Antibody Fv design against a bacterial 5-formyltetrahydrofolate cyclo-ligase

Target sequence: MTDKKAIRQLFRKKRLALPAYRQQLASYAVTDKVLRKISAIQRAGTIAFYIAKDGEIDLLPLMLYCRKQGRQCYLPVLESPDEKMLRFAEWEPGQAMSKNKYGIAEPDVPRNHLLSAAEMDLIFMPLVAFDDCGNRLGMGGGYYDRTLAQCYGESAASSQKPFLVATGHDVQYIPQLPHDAWDIIPHITITPGHFIRPLRMDGA

Starting Fv: VH: QVQLQQSGDDLVKPGASVKLSCKASGYTFTDYSIDWIKQRPGQGLEWIGRIFLPFNAIYYNEIFKGKATLTVDISSSTAYIQLSSLSSEDSAVYFCARYDYQDAAMGYWGQGTSVTVSS VL: DIQMTQSPASLSASVGETVTITCRTSGDIDDDLAWYQQKQGKSPQLLVYNANNLADGVPSRFSGSGSVTQYTLKISSLQPEDFGNYYCQHLFSYPTTFGGGTKVEIK

In silico complex, binder last:
């Protein structure tokens, strides 16, 4: 496994091959582990999630729980049809939804209601593969890396940053991923059977 | 005060089923999980499974799948375990315990229910 | 599944002695480990959570330590009420399993 494209193909297949019952159990297991182990969620007022697709681990149970606790929950919205950056729209029960150009549901809200990544206290990120060092491989569009560069691109020790949590299935583990020096590394990578806090020299 | 009150001890015949209860009080029942634990006479503790009440999700230890069925009645704040096709190996004390997210542990236990399977 | 190996299976000690009980895990459990005490005929009682946090009301002579795959319960200056059985449990992933137990007896 030396090529990111080949790795994406392999691990997307592994993720999709999980039976529906395993997908559901994994979703609840990650929800339980997040609530136990991620102290940042106790303080987070604004939390960004994603809508699971293509076998991604489903965080809907966690999002619903966070809403019941009074947290504002957000879903990604494409900045514009042509840009590969994300903004975030608040989701509430009954919120009108529309589909973006990839067929993914987004809250249908005015553009001036959208928030940036820097306005999120905590962001949950999907992944295709992950390793023991907290490297993650996404779907290849680079949306999260470009979006988060505005929070982390100038200085890793900036005073205002969202806490970043990558979530996935155990089958998406690989001992070592190829990575670039400028890739955004989540503070925590969590699956039903993994909890990874990567070491960083700048402390983040 | 947090309390888990378990149903009374039971004497049952091989091949029968039994349903044990664990009634919770003193806290918001749906905010926590209930675990079930088996202990045979003179033996250690065996984790049977968990009802994750916020989502009504049920996790089983693989060795108890098919033997134990965990259920809950929210309106009465009561968790249940049903044990099927009973044999002498099922003779044990069965505990319920409340799992706390922040402590990652079970801080409150029921008093236990003894099930004796006799021929 | 995470395998739990608890040792020793039994030990004998006098009042006032210090004893240690060890729990080894087959994988890193990120300090998601609890210790319980069970006196004969009673329900287990939580002693330590998150590897090293003492539960409310537990005497300070109990302490937990360790990390990654090896964890220890220490009982300093044993008292008569400390004799009984001790169990570790990991809560890192499903299934959440117990160690085999350690019986602490009067010498």
């Amino acid at each position: 496994m030396t090529d990111k494209k080949a790795i994406r193909q392999l691990f997307r297949k592994k993720r999709l091959a999980l039976p529906a019952y395993r997908q559901q159990l994994a979703s609840y297991a990650v929800t339980d582990k997040v609530l136990r182990k991620i102290s940042a969620i106790q303080r987070a007022g604004t939390i960004a999630f994603y809508i699971a697709k293509d076998g991604e681990i489903d965080l809907l149970p966690l999002m619903l729980y966070c809403r019941k606790q009074g947290r504002q929950c957000y879903l990604p919205v494409l900045e514009s049809p042509d840009e590969k950056m994300l903004r975030f729209a608040e989701w509430e029960p009954g919120q009108a939804m529309s589909k973006n150009k990839y067929g993914i549901a987004e809250p249908d809200v005015p553009r001036n209601h959208l928030l940036s990544a820097a306005e999120m206290d905590l962001i949950f990120m999907p992944l295709v593969a992950f390793d023991d060092c907290g490297n993650r491989l996404g779907m290849g569009g680079g949306y999260y890396d470009r979006t988060l560069a505005q929070c982390y691109g100038e200085s890793a020790a900036s005073s205002q940053k969202p806490f970043l949590v990558a979530t996935g299935h155990d089958v998406q583990y690989i001992p070592q991923l190829p990575h670039d020096a400028w890739d955004i590394i989540p503070h925590i990578t969590i699956t039903p059977g993994h909890f990874i806090r990567p070491l960083r020299m700048d402390g983040a | 005060q947090v309390q888990l009150q378990q149903s009374g001890d039971d004497l049952v015949k091989p091949g029968a089923s039994v349903k044990l209860s664990c009634k919770a009080s003193g806290y918001t029942f749906t905010d926590y999980s209930i675990d079930w634990i088996k202990q045979r006479p003179g033996q250690g503790l065996e984790w049977i499974g968990r009802i994750f009440l916020p989502f009504n999700a049920i996790y089983y230890n693989e060795i108890f799948k098919g033997k134990a069925t965990l259920t809950v009645d929210i309106s009465s704040s009561t968790a249940y375990i049903q044990l099927s096709s009973l044999s002498s190996e099922d003779s044990a004390v069965y505990f319920c315990a409340r799992y706390d997210y922040q402590d990652a542990a079970m801080g409150y236990w029921g008093q236990g229910t003894s099930v004796t399977v006799s021929s | 599944d995470i395998q739990m190996t608890q040792s020793p299976a039994s030990l004998s000690a006098s009042v006032g002695e210090t004893v240690t009980i060890t729990c080894r895990t087959s994988g890193d459990i990120d300090d998601d480990l609890a210790w319980y005490q069970q006196k004969q005929g009673k329900s287990p009682q939580l002693l330590v959570y998150n590897a090293n946090n003492l539960a409310d009301g537990v005497p300070s002579r109990f302490s937990g330590s360790g990390s990654v795959t090896q964890y220890t319960l220490k009982i300093s200056s044993l008292q008569p009420e400390d004799f009984g059985n001790y169990y570790c449990q990991h809560l890192f992933s499903y299934p959440t399993t117990f160690g085999g137990g350690t019986k602490v007896e009067i010498k």

The site is largely helical and rich in charge. The target's D32, K33, R36 and K37 form its centre, with L25, Y28, A29, P61 and Y65 on the side facing the heavy chain and G193, H194, F195 and R197 on the side facing the light chain. Antibody residues are labelled heavy or light and numbered sequentially along each chain, not by an antibody scheme. All structures and binding effects here are model predictions, and none has been measured.

Each mutant is built on and compared with the incumbent, the best design so far, which is initially the starting Fv.

Mutant 1. Light D32Y replaces a CDR-L1 aspartate that forms salt bridges with the target's R36 and K37 and rests against K37. Predicted affinity falls sharply. The model cannot place the mutant with confidence, so its contacts are unknown. A bulky, neutral ring probably serves this basic pair poorly compared with a compact carboxylate.

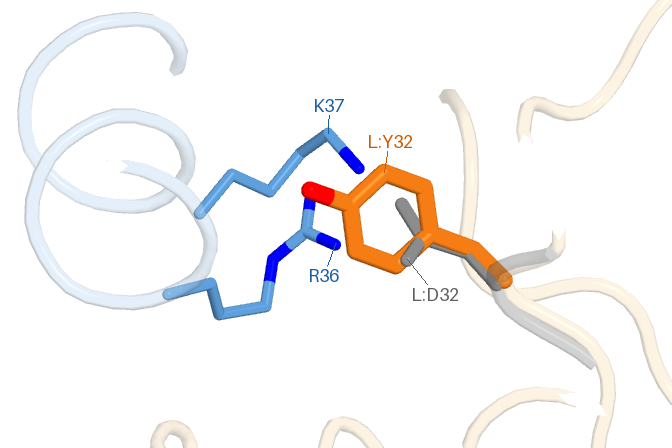
Light D32Y, laid onto the incumbent's pose beside target R36 and K37, with the old side chain gray, the new one orange and target residues blue. The close-ups each come from a single predicted structure, whose polar contacts are dashed; the discussion ignores those that don't recur across predictions.

Mutant 2. Light F92V alters a CDR-L3 residue whose ring lies against the target's G193, H194 and F195 and whose backbone hydrogen-bonds to K33. The replacement is expected to hurt badly. No reliable pose emerges, but valine is plausibly too small to cover the surface that the flat ring covers.

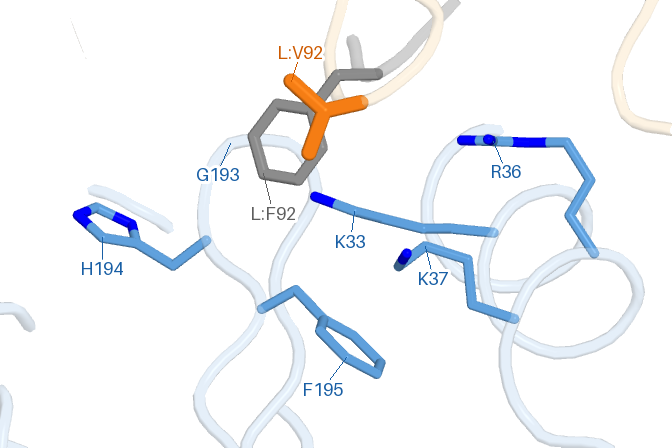
Light F92V with target K33, R36, K37, G193, H194 and F195.

Mutant 3. Light D32L puts leucine in place of the aspartate paired with the target's R36 and K37. The modelled interaction gets much weaker, and the binding geometry is uncertain. Leucine has roughly the branched shape of aspartate without its charge, which suggests that filling the space is not enough.

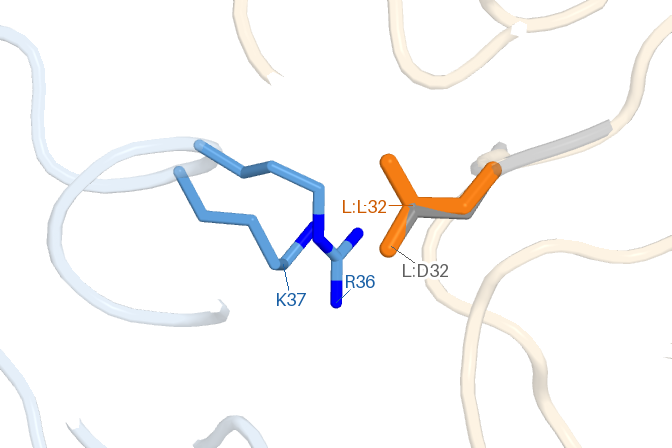
Light D32L, laid onto the incumbent's pose beside target R36 and K37.

Mutant 4. Heavy A104D adds a carboxylate in CDR-H3, where alanine only grazes the target's R36. This is expected to reduce affinity greatly. There is no dependable pose to explain why. An acid near arginine looks attractive, but it may crowd a tight space or repel light D32, which already engages R36.

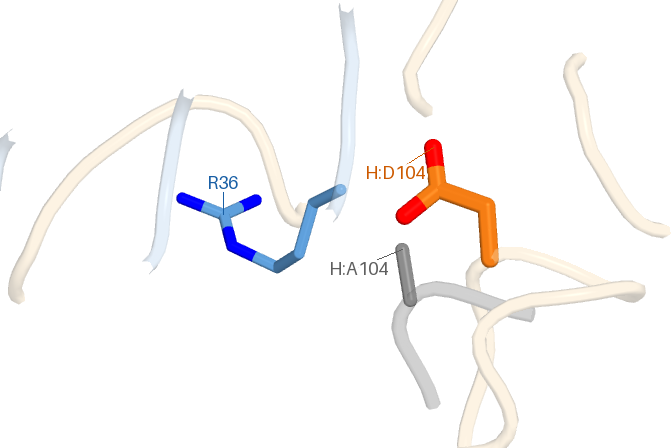
Heavy A104D with target R36.

Mutant 5. Light D32E lengthens the acid that bridges to the target's R36 and K37 by a methylene. Again predicted affinity falls steeply, with no trustworthy pose. Since tyrosine, leucine and glutamate all fare poorly, the position seems to need both the charge and the short reach of aspartate.

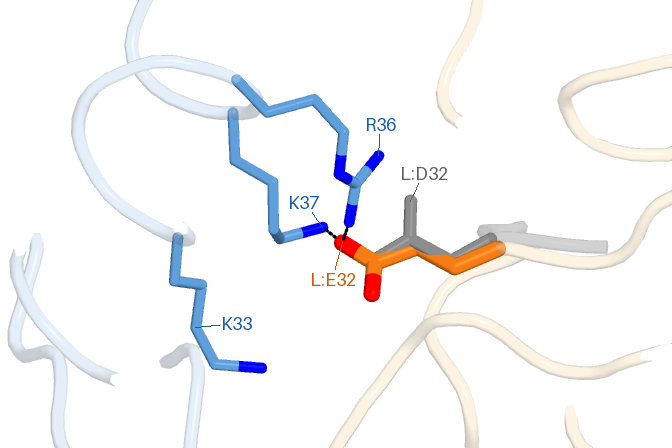
Light D32E with target K33, R36 and K37.

Mutant 6. Heavy Y99P removes a CDR-H3 tyrosine that hydrogen-bonds to the target's R36. The modelled interaction gets weaker. Proline makes no lasting contact, while heavy D103 now lies against R36 and close to the like charge of the target's D32. Heavy Y59 trades its packing on target Y28 for a hydrogen bond to the backbone of L25. The lost bond to R36 and an altered loop shape are the likely costs.

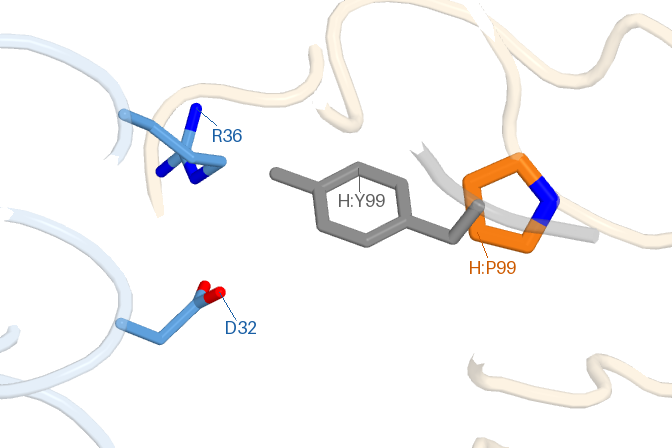
Heavy Y99P with target D32 and R36.

Mutant 7. Heavy Q102Y changes a CDR-H3 glutamine that just brushes the target's Q42. A large drop in affinity is predicted. The complex cannot be modelled confidently, leaving the cause open, though the larger ring may be hard to accommodate.

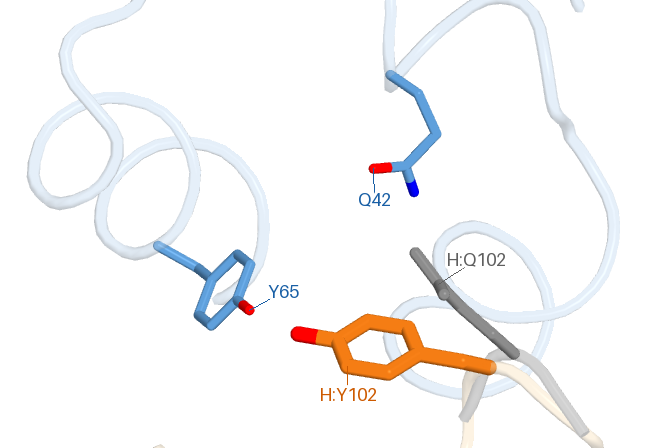
Heavy Q102Y, laid onto the incumbent's pose near target Q42 and Y65.

Mutant 8. Heavy Q102D puts a short acid at the same position, in place of the glutamine skimming target Q42. Predicted affinity rises greatly, and this mutant becomes the incumbent. The contacts do not explain the gain: aspartate has no steady partner, and heavy Y59 loses its packing on target Y28 and its bond to the backbone of A29. Longer-range attraction to the basic site or a better loop conformation could contribute, and tyrosine may offer neither.

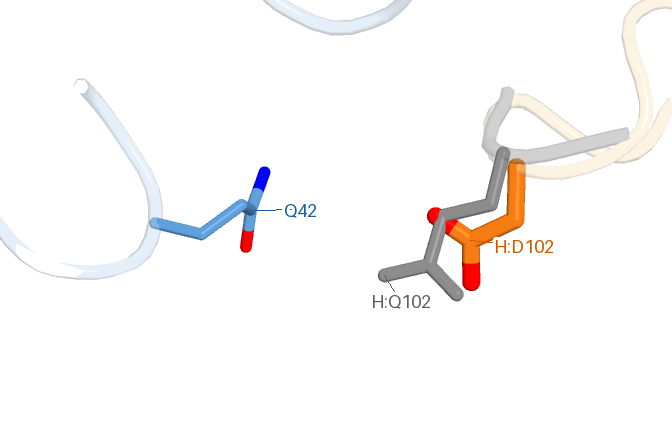
Heavy Q102D with target Q42.

Mutant 9. Heavy P54V replaces a CDR-H2 proline that sits against the target's Y65. Predicted affinity is essentially unchanged, and the incumbent stays. Valine makes the same contact, so the proline ring appears unnecessary for it.

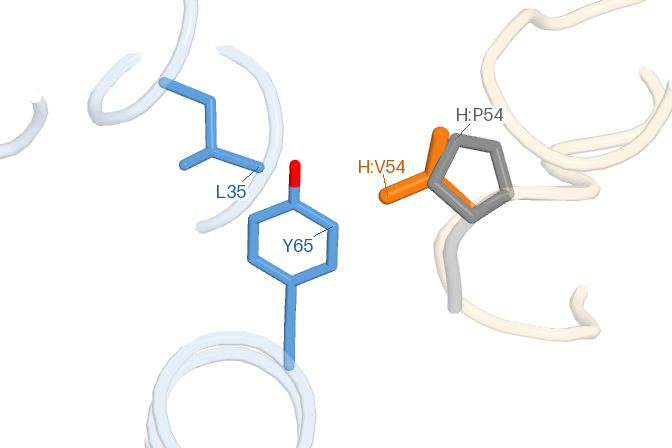
Heavy P54V with target L35 and Y65.

Mutant 10. Light Y94P removes a CDR-L3 tyrosine that packs against the target's A29 and hydrogen-bonds to its D32. The replacement is expected to hurt. Proline hardly reaches A29 and makes no bond to D32, so the loss probably reflects both the missing ring and the missing hydroxyl.

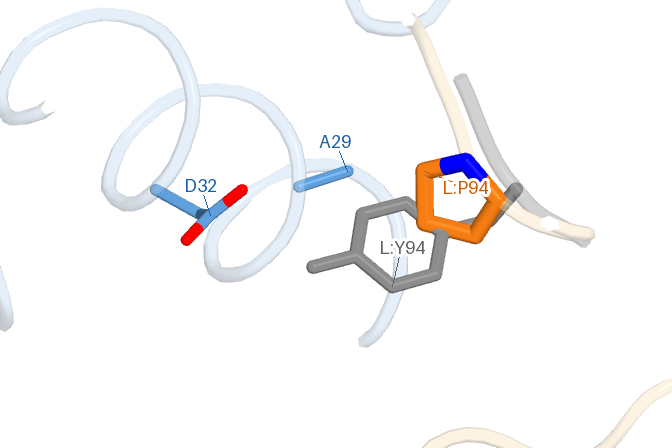
Light Y94P with target A29 and D32.

Mutant 11. Heavy P54E exchanges the proline against target Y65 for glutamate. The modelled interaction gets stronger, and the replacement joins heavy Q102D in the incumbent. Glutamate keeps the Y65 contact, and its backbone hydrogen-bonds to the target's K68. Heavy Y101 also gains packing on target L35, and light Y94 on target D32. Removing proline is unlikely to be the whole reason, since valine makes no difference. An acid may suit the neighbourhood of K68, although no salt bridge appears.

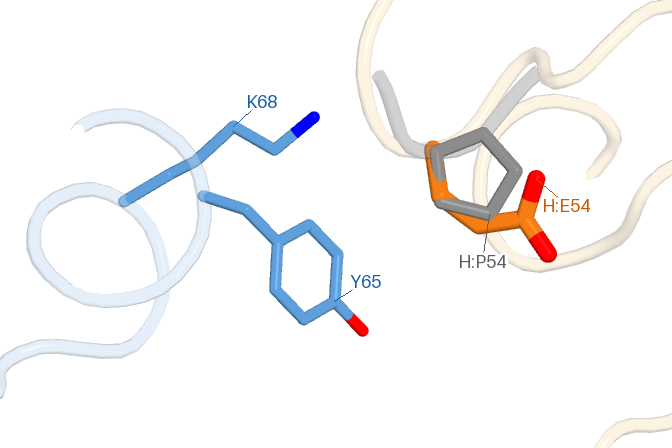
Heavy P54E with target Y65 and K68.

Mutant 12. Light F92L replaces the ring lying on the target's G193, H194 and F195, at a position whose backbone now bonds to both K33 and R36. Predicted affinity falls a long way. Leucine keeps the K33 bond but loses the R36 bond and leaves that patch for K37. Heavy E54 also loses its bond to target K68, and heavy F55 its contact with Y28. Taken with valine, this suggests that a smaller aliphatic group cannot stand in for the ring.

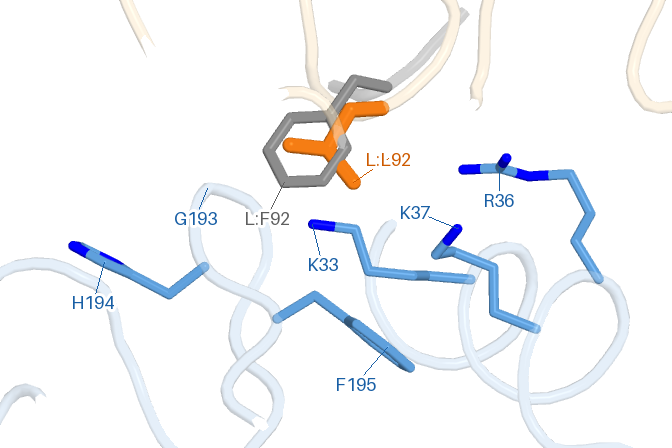
Light F92L with target K33, R36, K37, G193, H194 and F195.

Mutant 13. Heavy F52Y adds a hydroxyl to a CDR-H2 ring that rests on the target's D32. This is expected to reduce affinity severely. Tyrosine keeps the packing and gains a hydrogen bond to D32, but the contacts that arrived with mutant 11 disappear: heavy E54 with target K68, heavy Y101 with L35 and light Y94 with D32. Making room for the hydroxyl may shift the Fv at a cost that outweighs the new bond.

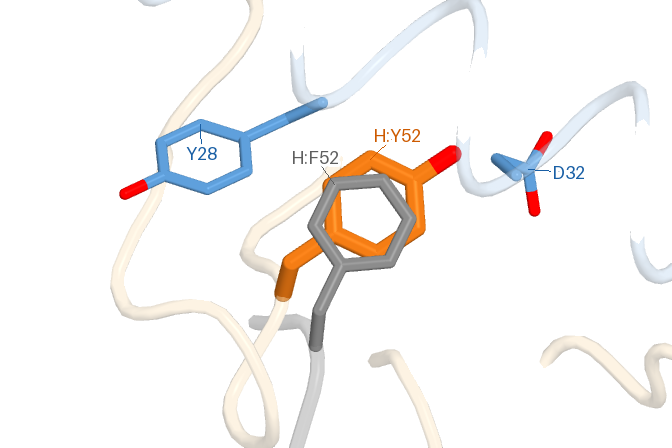
Heavy F52Y with target Y28 and D32.

Mutant 14. Heavy Y101F takes the hydroxyl off a CDR-H3 ring that lies against the target's D32, L35 and R36. The replacement is expected to enhance affinity and is carried forward. Phenylalanine keeps all of that packing. Heavy F55 gains contact with target P61 and the backbone of light D30 bonds to K37, while light F92 loses its backbone bond to R36. The hydroxyl has no evident partner on the target, so removing it may make the ring cheaper to bury.

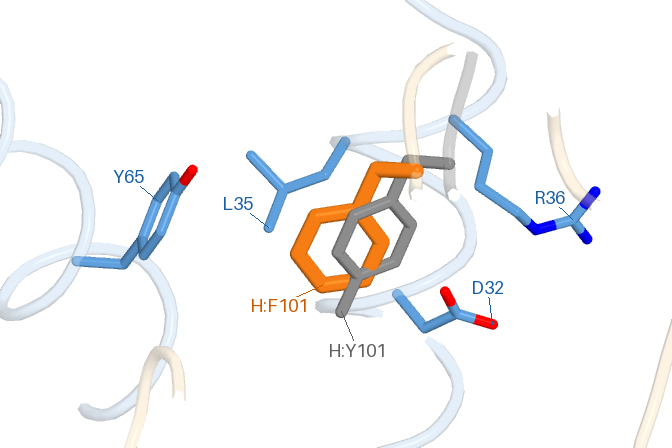
Heavy Y101F with target D32, L35, R36 and Y65.

The best design overall carries heavy P54E, Y101F and Q102D with the original light chain. Its interface is modelled with confidence, and its predicted affinity is far above that of the starting Fv.

Final Fv: VH: QVQLQQSGDDLVKPGASVKLSCKASGYTFTDYSIDWIKQRPGQGLEWIGRIFLEFNAIYYNEIFKGKATLTVDISSSTAYIQLSSLSSEDSAVYFCARYDFDDAAMGYWGQGTSVTVSS VL: DIQMTQSPASLSASVGETVTITCRTSGDIDDDLAWYQQKQGKSPQLLVYNANNLADGVPSRFSGSGSVTQYTLKISSLQPEDFGNYYCQHLFSYPTTFGGGTKVEIK

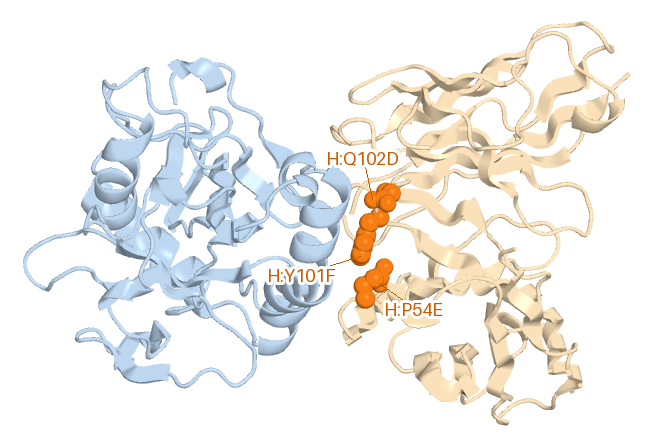
The final complex, with the target pale blue, the Fv pale orange and the side chains that differ from the start as orange spheres.

The predictions favor a binder that meets the target's R36 and K37 with aspartate at light 32, and that keeps phenylalanine at light 92 against G193, H194 and F195. Around the target's D32 and R36, they favor tyrosine at heavy 99 and light 94, where each makes hydrogen bonds, and phenylalanine at heavy 52 and 101. Other modelled contacts are untested by replacement: heavy R50 pairs with target D32, light D30 pairs with K37 and R197, and heavy F55 covers Y28, T31 and P61.

At the edges, the predictions favor glutamate at heavy 54, beside target Y65 and K68, and aspartate at heavy 102, whose large benefit remains unexplained. They disfavor neutral or longer side chains at light 32, aliphatic ones at light 92, proline at heavy 99 or light 94, and tyrosine at heavy 52 or 102. Acids are not expected to help everywhere on this basic site: heavy 104, next to target R36, does far better in the model as alanine than as aspartate.